# Designing an antibody Fv against an Actinoplanes DUF6086 family protein

This site poses a problem of mixed chemistry. Its loops are rich in aspartate and glutamate, yet arginines and hydrophobic side chains lie close by, so a binder has to accommodate both charges and a nonpolar surface within one footprint. The target is a DUF6086 family protein from Actinoplanes, possibly a single domain of it. All structures and binding effects described here are computed, not measured.

Target sequence: MTYVFFVDDAEGRTVWSPVSTAGALFTGMVKVVADVDDVPTGLTARADDLHAIDPERFEAFVRRGLSAYASTNHGKIRLALEGVLPTATVLLERCGRPLSPQHDEERTIMQRGQTLGMVW

Starting Fv: VH: EVQLVQSGAEVKKPGESLNISCKASGYTFTDHYIAWVRQLPGKGLEWMGIINPRRSVTRYSPSFQGQVTISADKSISTAYLQWRSLKASDSAVYYCAREGNDESFYVLWGRGTLVTVSS VL: QSVLTQPPSVSGAPGQRVTISCAGSSSNIGAHLSVYWYQQLPGTAPKLLIYGNNKRPSGVPDRFSGSKSGTSASLAITGLQAEDEADYYCQSFDISLGPVEVFGTGTKVTVL

HC and LC mark the antibody's heavy and light chains, and numbering runs sequentially along each chain. Each variant is compared with the parent sequence, meaning the best design up to that point.

## HC CDR-H2 and the target's aspartates

The first variant carries HC R55F in CDR-H2, and predicted affinity decreases sharply. The arginine forms salt bridges with target D8 and D54, hydrogen-bonds to the D8 backbone and rests against D54. Phenylalanine offers neither charge nor a side-chain donor, which probably explains why the model cannot place this variant reliably. The parent sequence is kept.

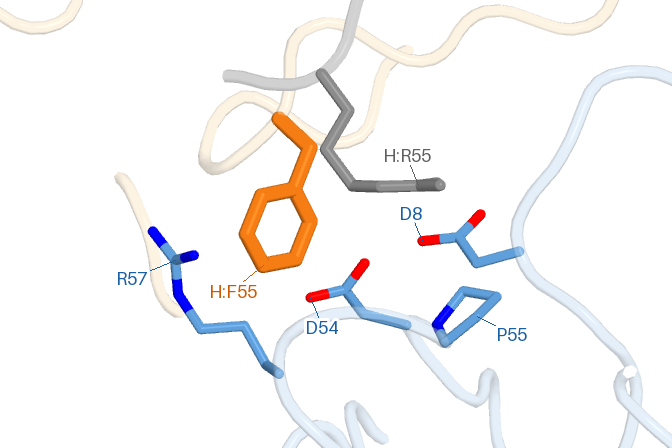
HC R55F, with the old side chain in gray, the new one in orange, and target D8, D54, P55 and R57 in blue. Only one of the repeated predictions is pictured each time, with dashes for its possible hydrogen bonds; the text goes by what most predictions agree on, which may be fewer bonds.

Combining HC R54E and HC T58F in CDR-H2 with LC A31Q in CDR-L1 gives much weaker predicted binding, and the variant is dropped. HC R54 pairs with target D54 while lying against the like-charged target R57. Glutamate might suit that arginine, but it would face the aspartate with a negative charge. HC T58 and LC A31 only graze target A10 and T2, respectively. With no dependable pose, the loss cannot be assigned to one substitution.

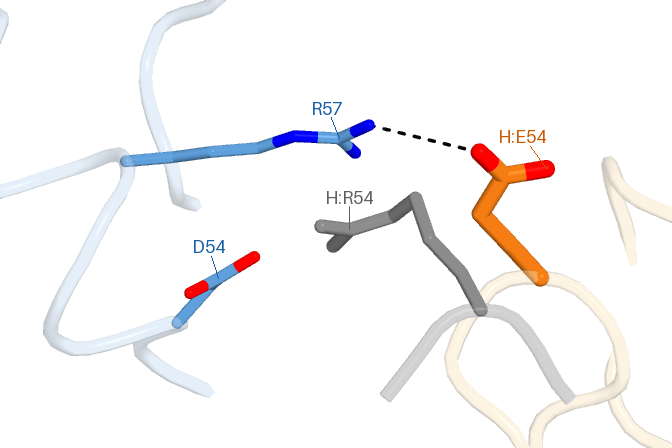
HC R54E beside target D54 and R57.

## Side chains around target D8 and R46

A variant with HC Y33T in CDR-H1, LC Y36L in CDR-L1 and LC F93V in CDR-L3 is inferior by the score and is set aside. HC Y33 hydrogen-bonds to target D8 and lies against D8 and R46. LC F93 covers target R46, A47 and L50, while LC Y36 brushes R46 through D48. Every replacement trades a ring for something smaller, plausibly leaving this surface poorly covered, though the new pose is too uncertain to tell.

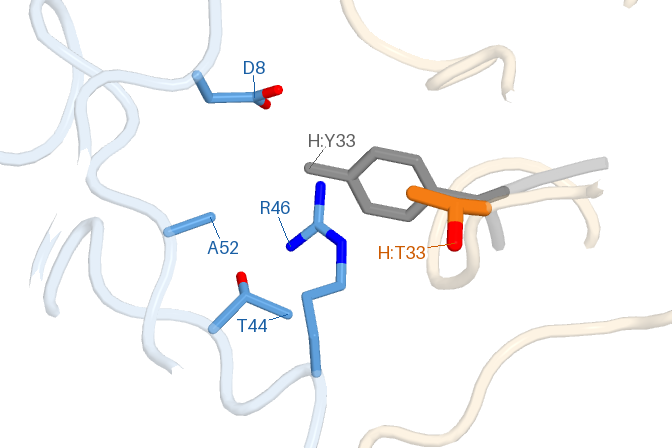
HC Y33T with target D8, T44, R46 and A52.

Computed binding goes down steeply with HC Y33R, HC T58G and LC L33H in CDR-L1, so none is retained. An arginine at HC 33 could pair with target D8, but it would also bring positive charge to target R46. Glycine may loosen CDR-H2, and the original LC L33 only skims target D49 and L50. These remain possibilities, since no trustworthy complex emerges.

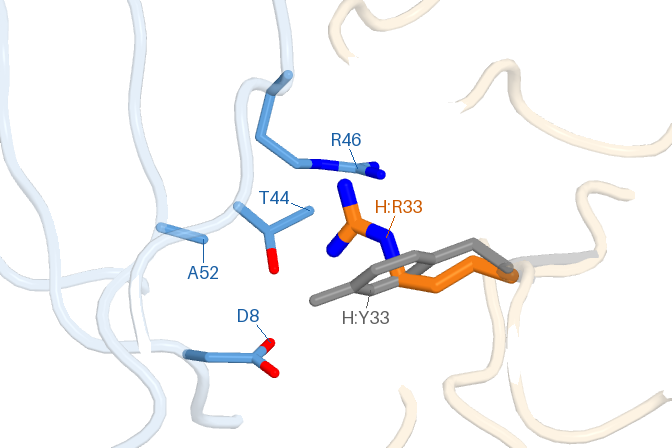
HC Y33R, overlaid on the earlier design's pose, near target D8, T44, R46 and A52.

Next, HC N52D in CDR-H2 comes with LC L33I and LC F93D, for a large predicted loss that leaves the parent sequence unchanged. HC N52 hydrogen-bonds to target D8, where an aspartate would be expected to repel. LC F93D puts a short, charged group where a ring met target A47 and L50, while LC L33I is conservative. The binding mode is unresolved, and the individual effects cannot be separated.

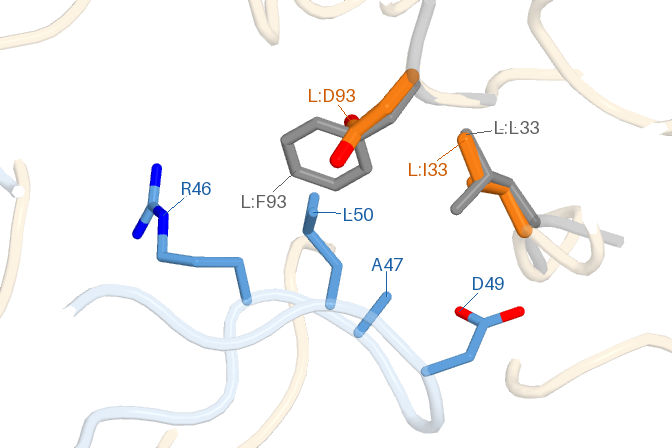
LC F93D and LC L33I, superimposed on the earlier pose, with target R46, A47, D49 and L50.

With HC F105H in CDR-H3, LC L33D and LC F93W, predicted affinity increases. HC F105 has no persistent contact, whereas histidine hydrogen-bonds to the backbone of target R46. LC D33 rests on target M1 and uses its own backbone to hydrogen-bond to target D49. LC W93 keeps a ring against target R46 and L50, though no longer against A47. Nearby, HC E99 adds packing against target R46, LC H32 moves from target M1 to D49, and HC R59 is no longer close to the like charge of R46. The gain may reflect added hydrogen bonds with aromatic coverage preserved, but it belongs to the set as a whole. This variant becomes the parent sequence.

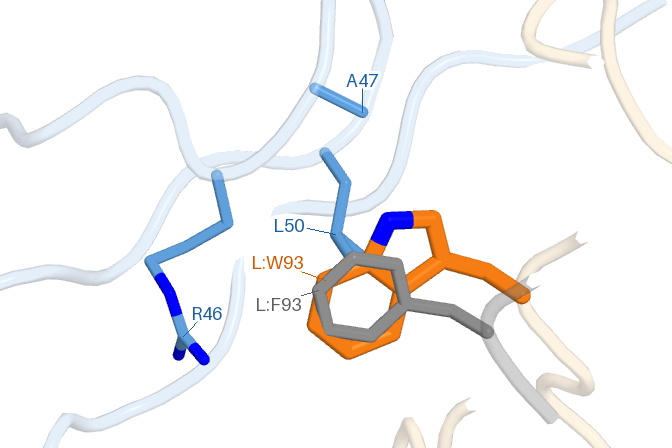
LC F93W against target R46, A47 and L50.

## The target's D8–A10 loop and N-terminus

HC V57K and HC T58L in CDR-H2, together with LC A31Y, make predicted binding far weaker. HC V57 sits against target D9, while HC T58 and LC A31 make only glancing contact with target A10 and with M1 and T2, respectively. Lysine near an aspartate looks attractive, so the original contacts do not explain the result, and the variant has no reliable pose to inspect. It is not carried forward.

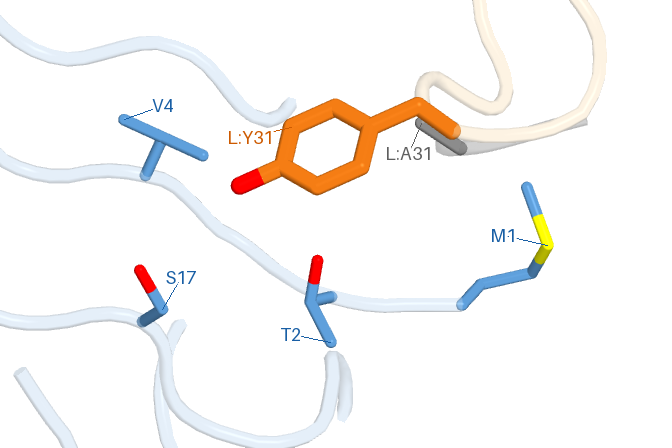
LC A31Y, placed on the earlier design's pose, with target M1, T2, V4 and S17.

The variant bearing HC N52W, HC V57W and the CDR-H3 substitution HC E103V is markedly inferior by the score and is discarded. The tryptophans replace the amide that bonds to target D8 and the small side chain against D9, and may crowd that loop. Valine removes the negative charge HC E103 holds against target D48, but any benefit is hidden in a variant the model cannot dock with confidence.

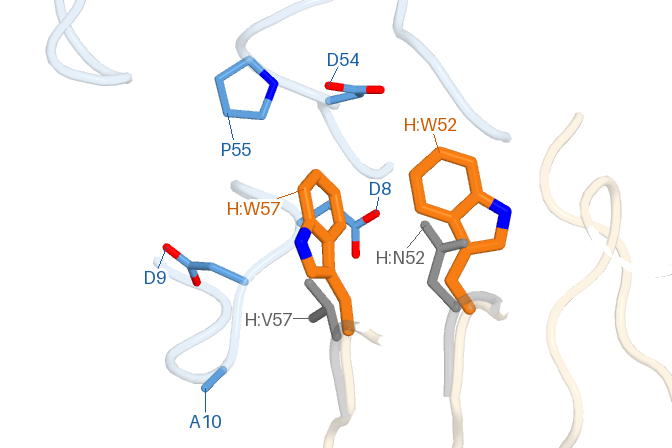
HC V57W and HC N52W, overlaid on the earlier pose, near target D8, D9, A10, D54 and P55.

## CDR-L1 and CDR-H3 near target D48, and the D8 contacts

LC Y36E alone causes a large predicted loss. The tyrosine touches target A47 and D48 only lightly, the glutamate makes no lasting contact, and HC E103 stops packing against D48. Extra negative charge near that aspartate may be unfavorable, or the ring may support the neighboring loops. The parent sequence keeps its tyrosine.

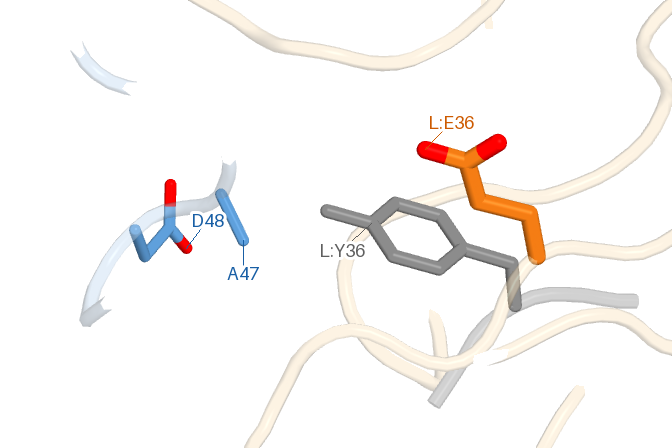
LC Y36E near target A47 and D48.

When HC Y33W and HC R55F are joined by LC I95V in CDR-L3, computed binding goes down heavily, and the variant is rejected. In the parent sequence, HC Y33 bonds to target D8 and covers D8, T44 and R46, while LC I95 contacts target V4. No convincing pose remains. Losing the HC R55 salt bridges could account for this, given the earlier result for HC R55F alone, so little can be concluded about the other substitutions.

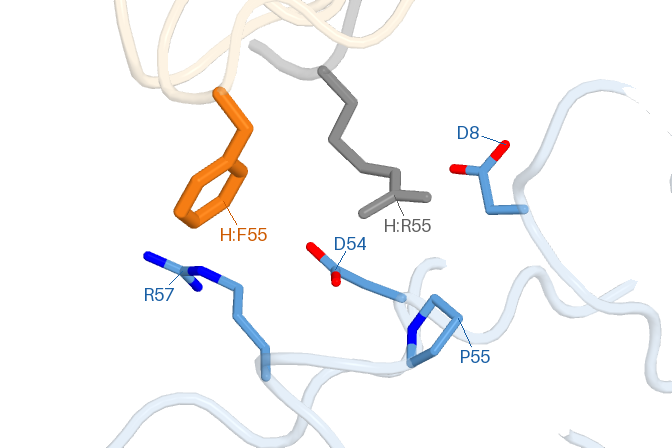
HC R55F with target D8, D54, P55 and R57.

HC V107I, in CDR-H3, increases predicted affinity substantially. Neither valine nor isoleucine holds a contact with the target, so the interface contacts offer no explanation. The added methyl group might improve packing within the Fv and steady the loop, but that is conjecture. The substitution enters the parent sequence.

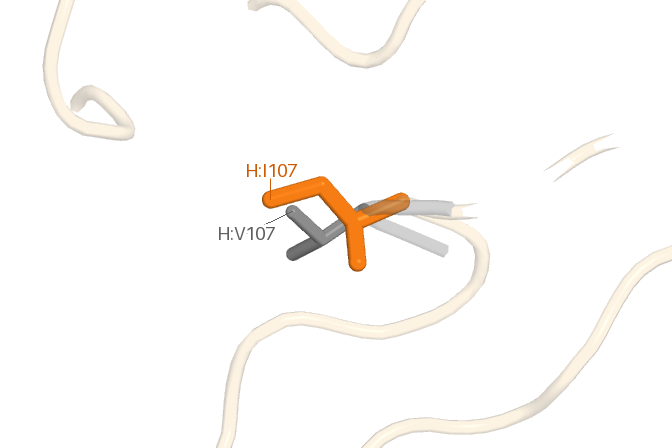
HC V107I, with no target residue near enough to be drawn.

Predicted binding is weaker with HC R55N. The asparagine just reaches target D54, giving up the salt bridges to D8 and D54 and the hydrogen bond to the D8 backbone. HC R59 also loses its contact with target G12. Since both a polar and an aromatic replacement fall short, the arginine's reach and charge seem to be what this position needs, and it stays.

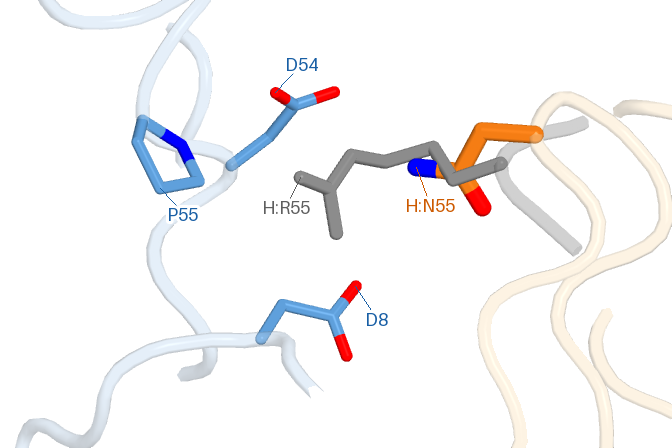
HC R55N beside target D8, D54 and P55.

For HC Y33F, predicted affinity is essentially unchanged. Phenylalanine still lies against target R46 but loses the hydrogen bond and packing with target D8. This suggests that the hydroxyl contributes little and that the ring against R46 may be the useful part. The parent sequence retains tyrosine.

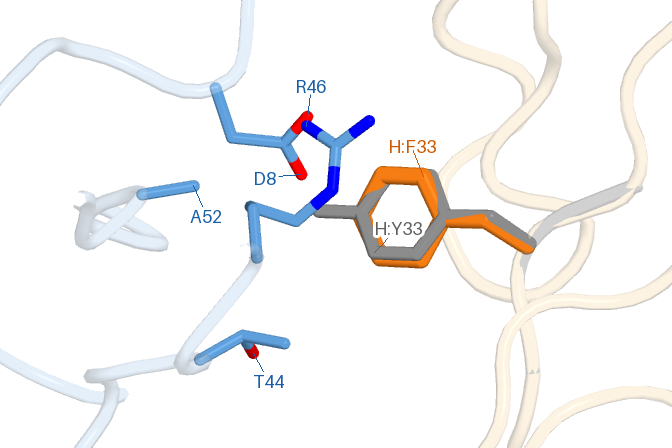
HC Y33F with target D8, T44, R46 and A52.

## The LC loops near target T2 and E11

HC Y106D in CDR-H3, LC A31F in CDR-L1 and LC G98N in CDR-L3 together yield a predicted gain. Where alanine only grazed the target's N-terminus, LC F31 lies against target T2, V4 and S17, and its backbone hydrogen-bonds to T2. LC N98 turns a faint contact with target E11 and G12 into packing, with a hydrogen bond to the E11 backbone.

HC 106 has no stable target contact before or after, but its neighbors change. HC D102 now meets target T44 and bonds to the A45 backbone, HC H105 bonds to target D48, and HC E103 no longer holds its charge close to D48. HC E99 loses some packing on target R46. A broader footprint is a plausible cause of the gain, though no substitution is isolated, and the similar LC A31Y appeared in a variant that scored far lower. All three are carried forward.

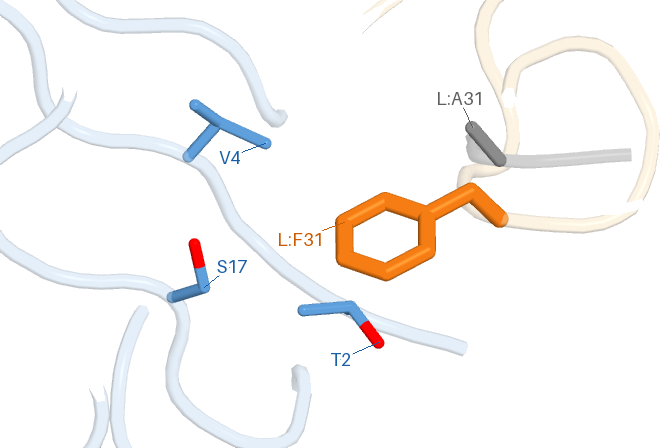
LC A31F against target T2, V4 and S17.

## The assembled interface

The best design carries HC F105H, Y106D and V107I with LC A31F, L33D, F93W and G98N. Its predicted binding is much stronger than that of the starting Fv, and its interface is modelled with confidence.

Final Fv: VH: EVQLVQSGAEVKKPGESLNISCKASGYTFTDHYIAWVRQLPGKGLEWMGIINPRRSVTRYSPSFQGQVTISADKSISTAYLQWRSLKASDSAVYYCAREGNDESHDILWGRGTLVTVSS VL: QSVLTQPPSVSGAPGQRVTISCAGSSSNIGFHDSVYWYQQLPGTAPKLLIYGNNKRPSGVPDRFSGSKSGTSASLAITGLQAEDEADYYCQSWDISLNPVEVFGTGTKVTVL

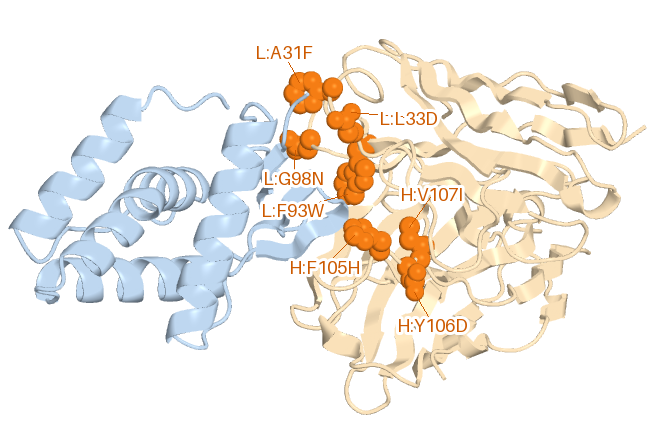
The final complex, with the target in pale blue, the Fv in pale orange and side chains that differ from the start as orange spheres.

## What the target asks of a binder

The predictions favor a long, positive side chain at HC 55, spanning target D8 and D54, with HC N52 and HC R54 in support. Around target R46, they favor the salt bridges from HC E99 and LC E101, neither tested by substitution, and aromatic rings at HC 33 and LC 93. Tyrosine and phenylalanine score about equally at HC 33. Target D48 is met by LC K55 and HC H105.

At the edges, the favored design places a ring at LC 31 and an amide at LC 98, although these were only assessed together. Isoleucine is preferred to valine at HC 107 despite making no steady target contact.

The clearest things to avoid are replacing HC R55 with a neutral residue and putting glutamate at LC 36. On weaker evidence from combined substitutions, the predictions also disfavor acids at HC 52 and 54, bulky residues in CDR-H2, and loss of the rings beside target R46.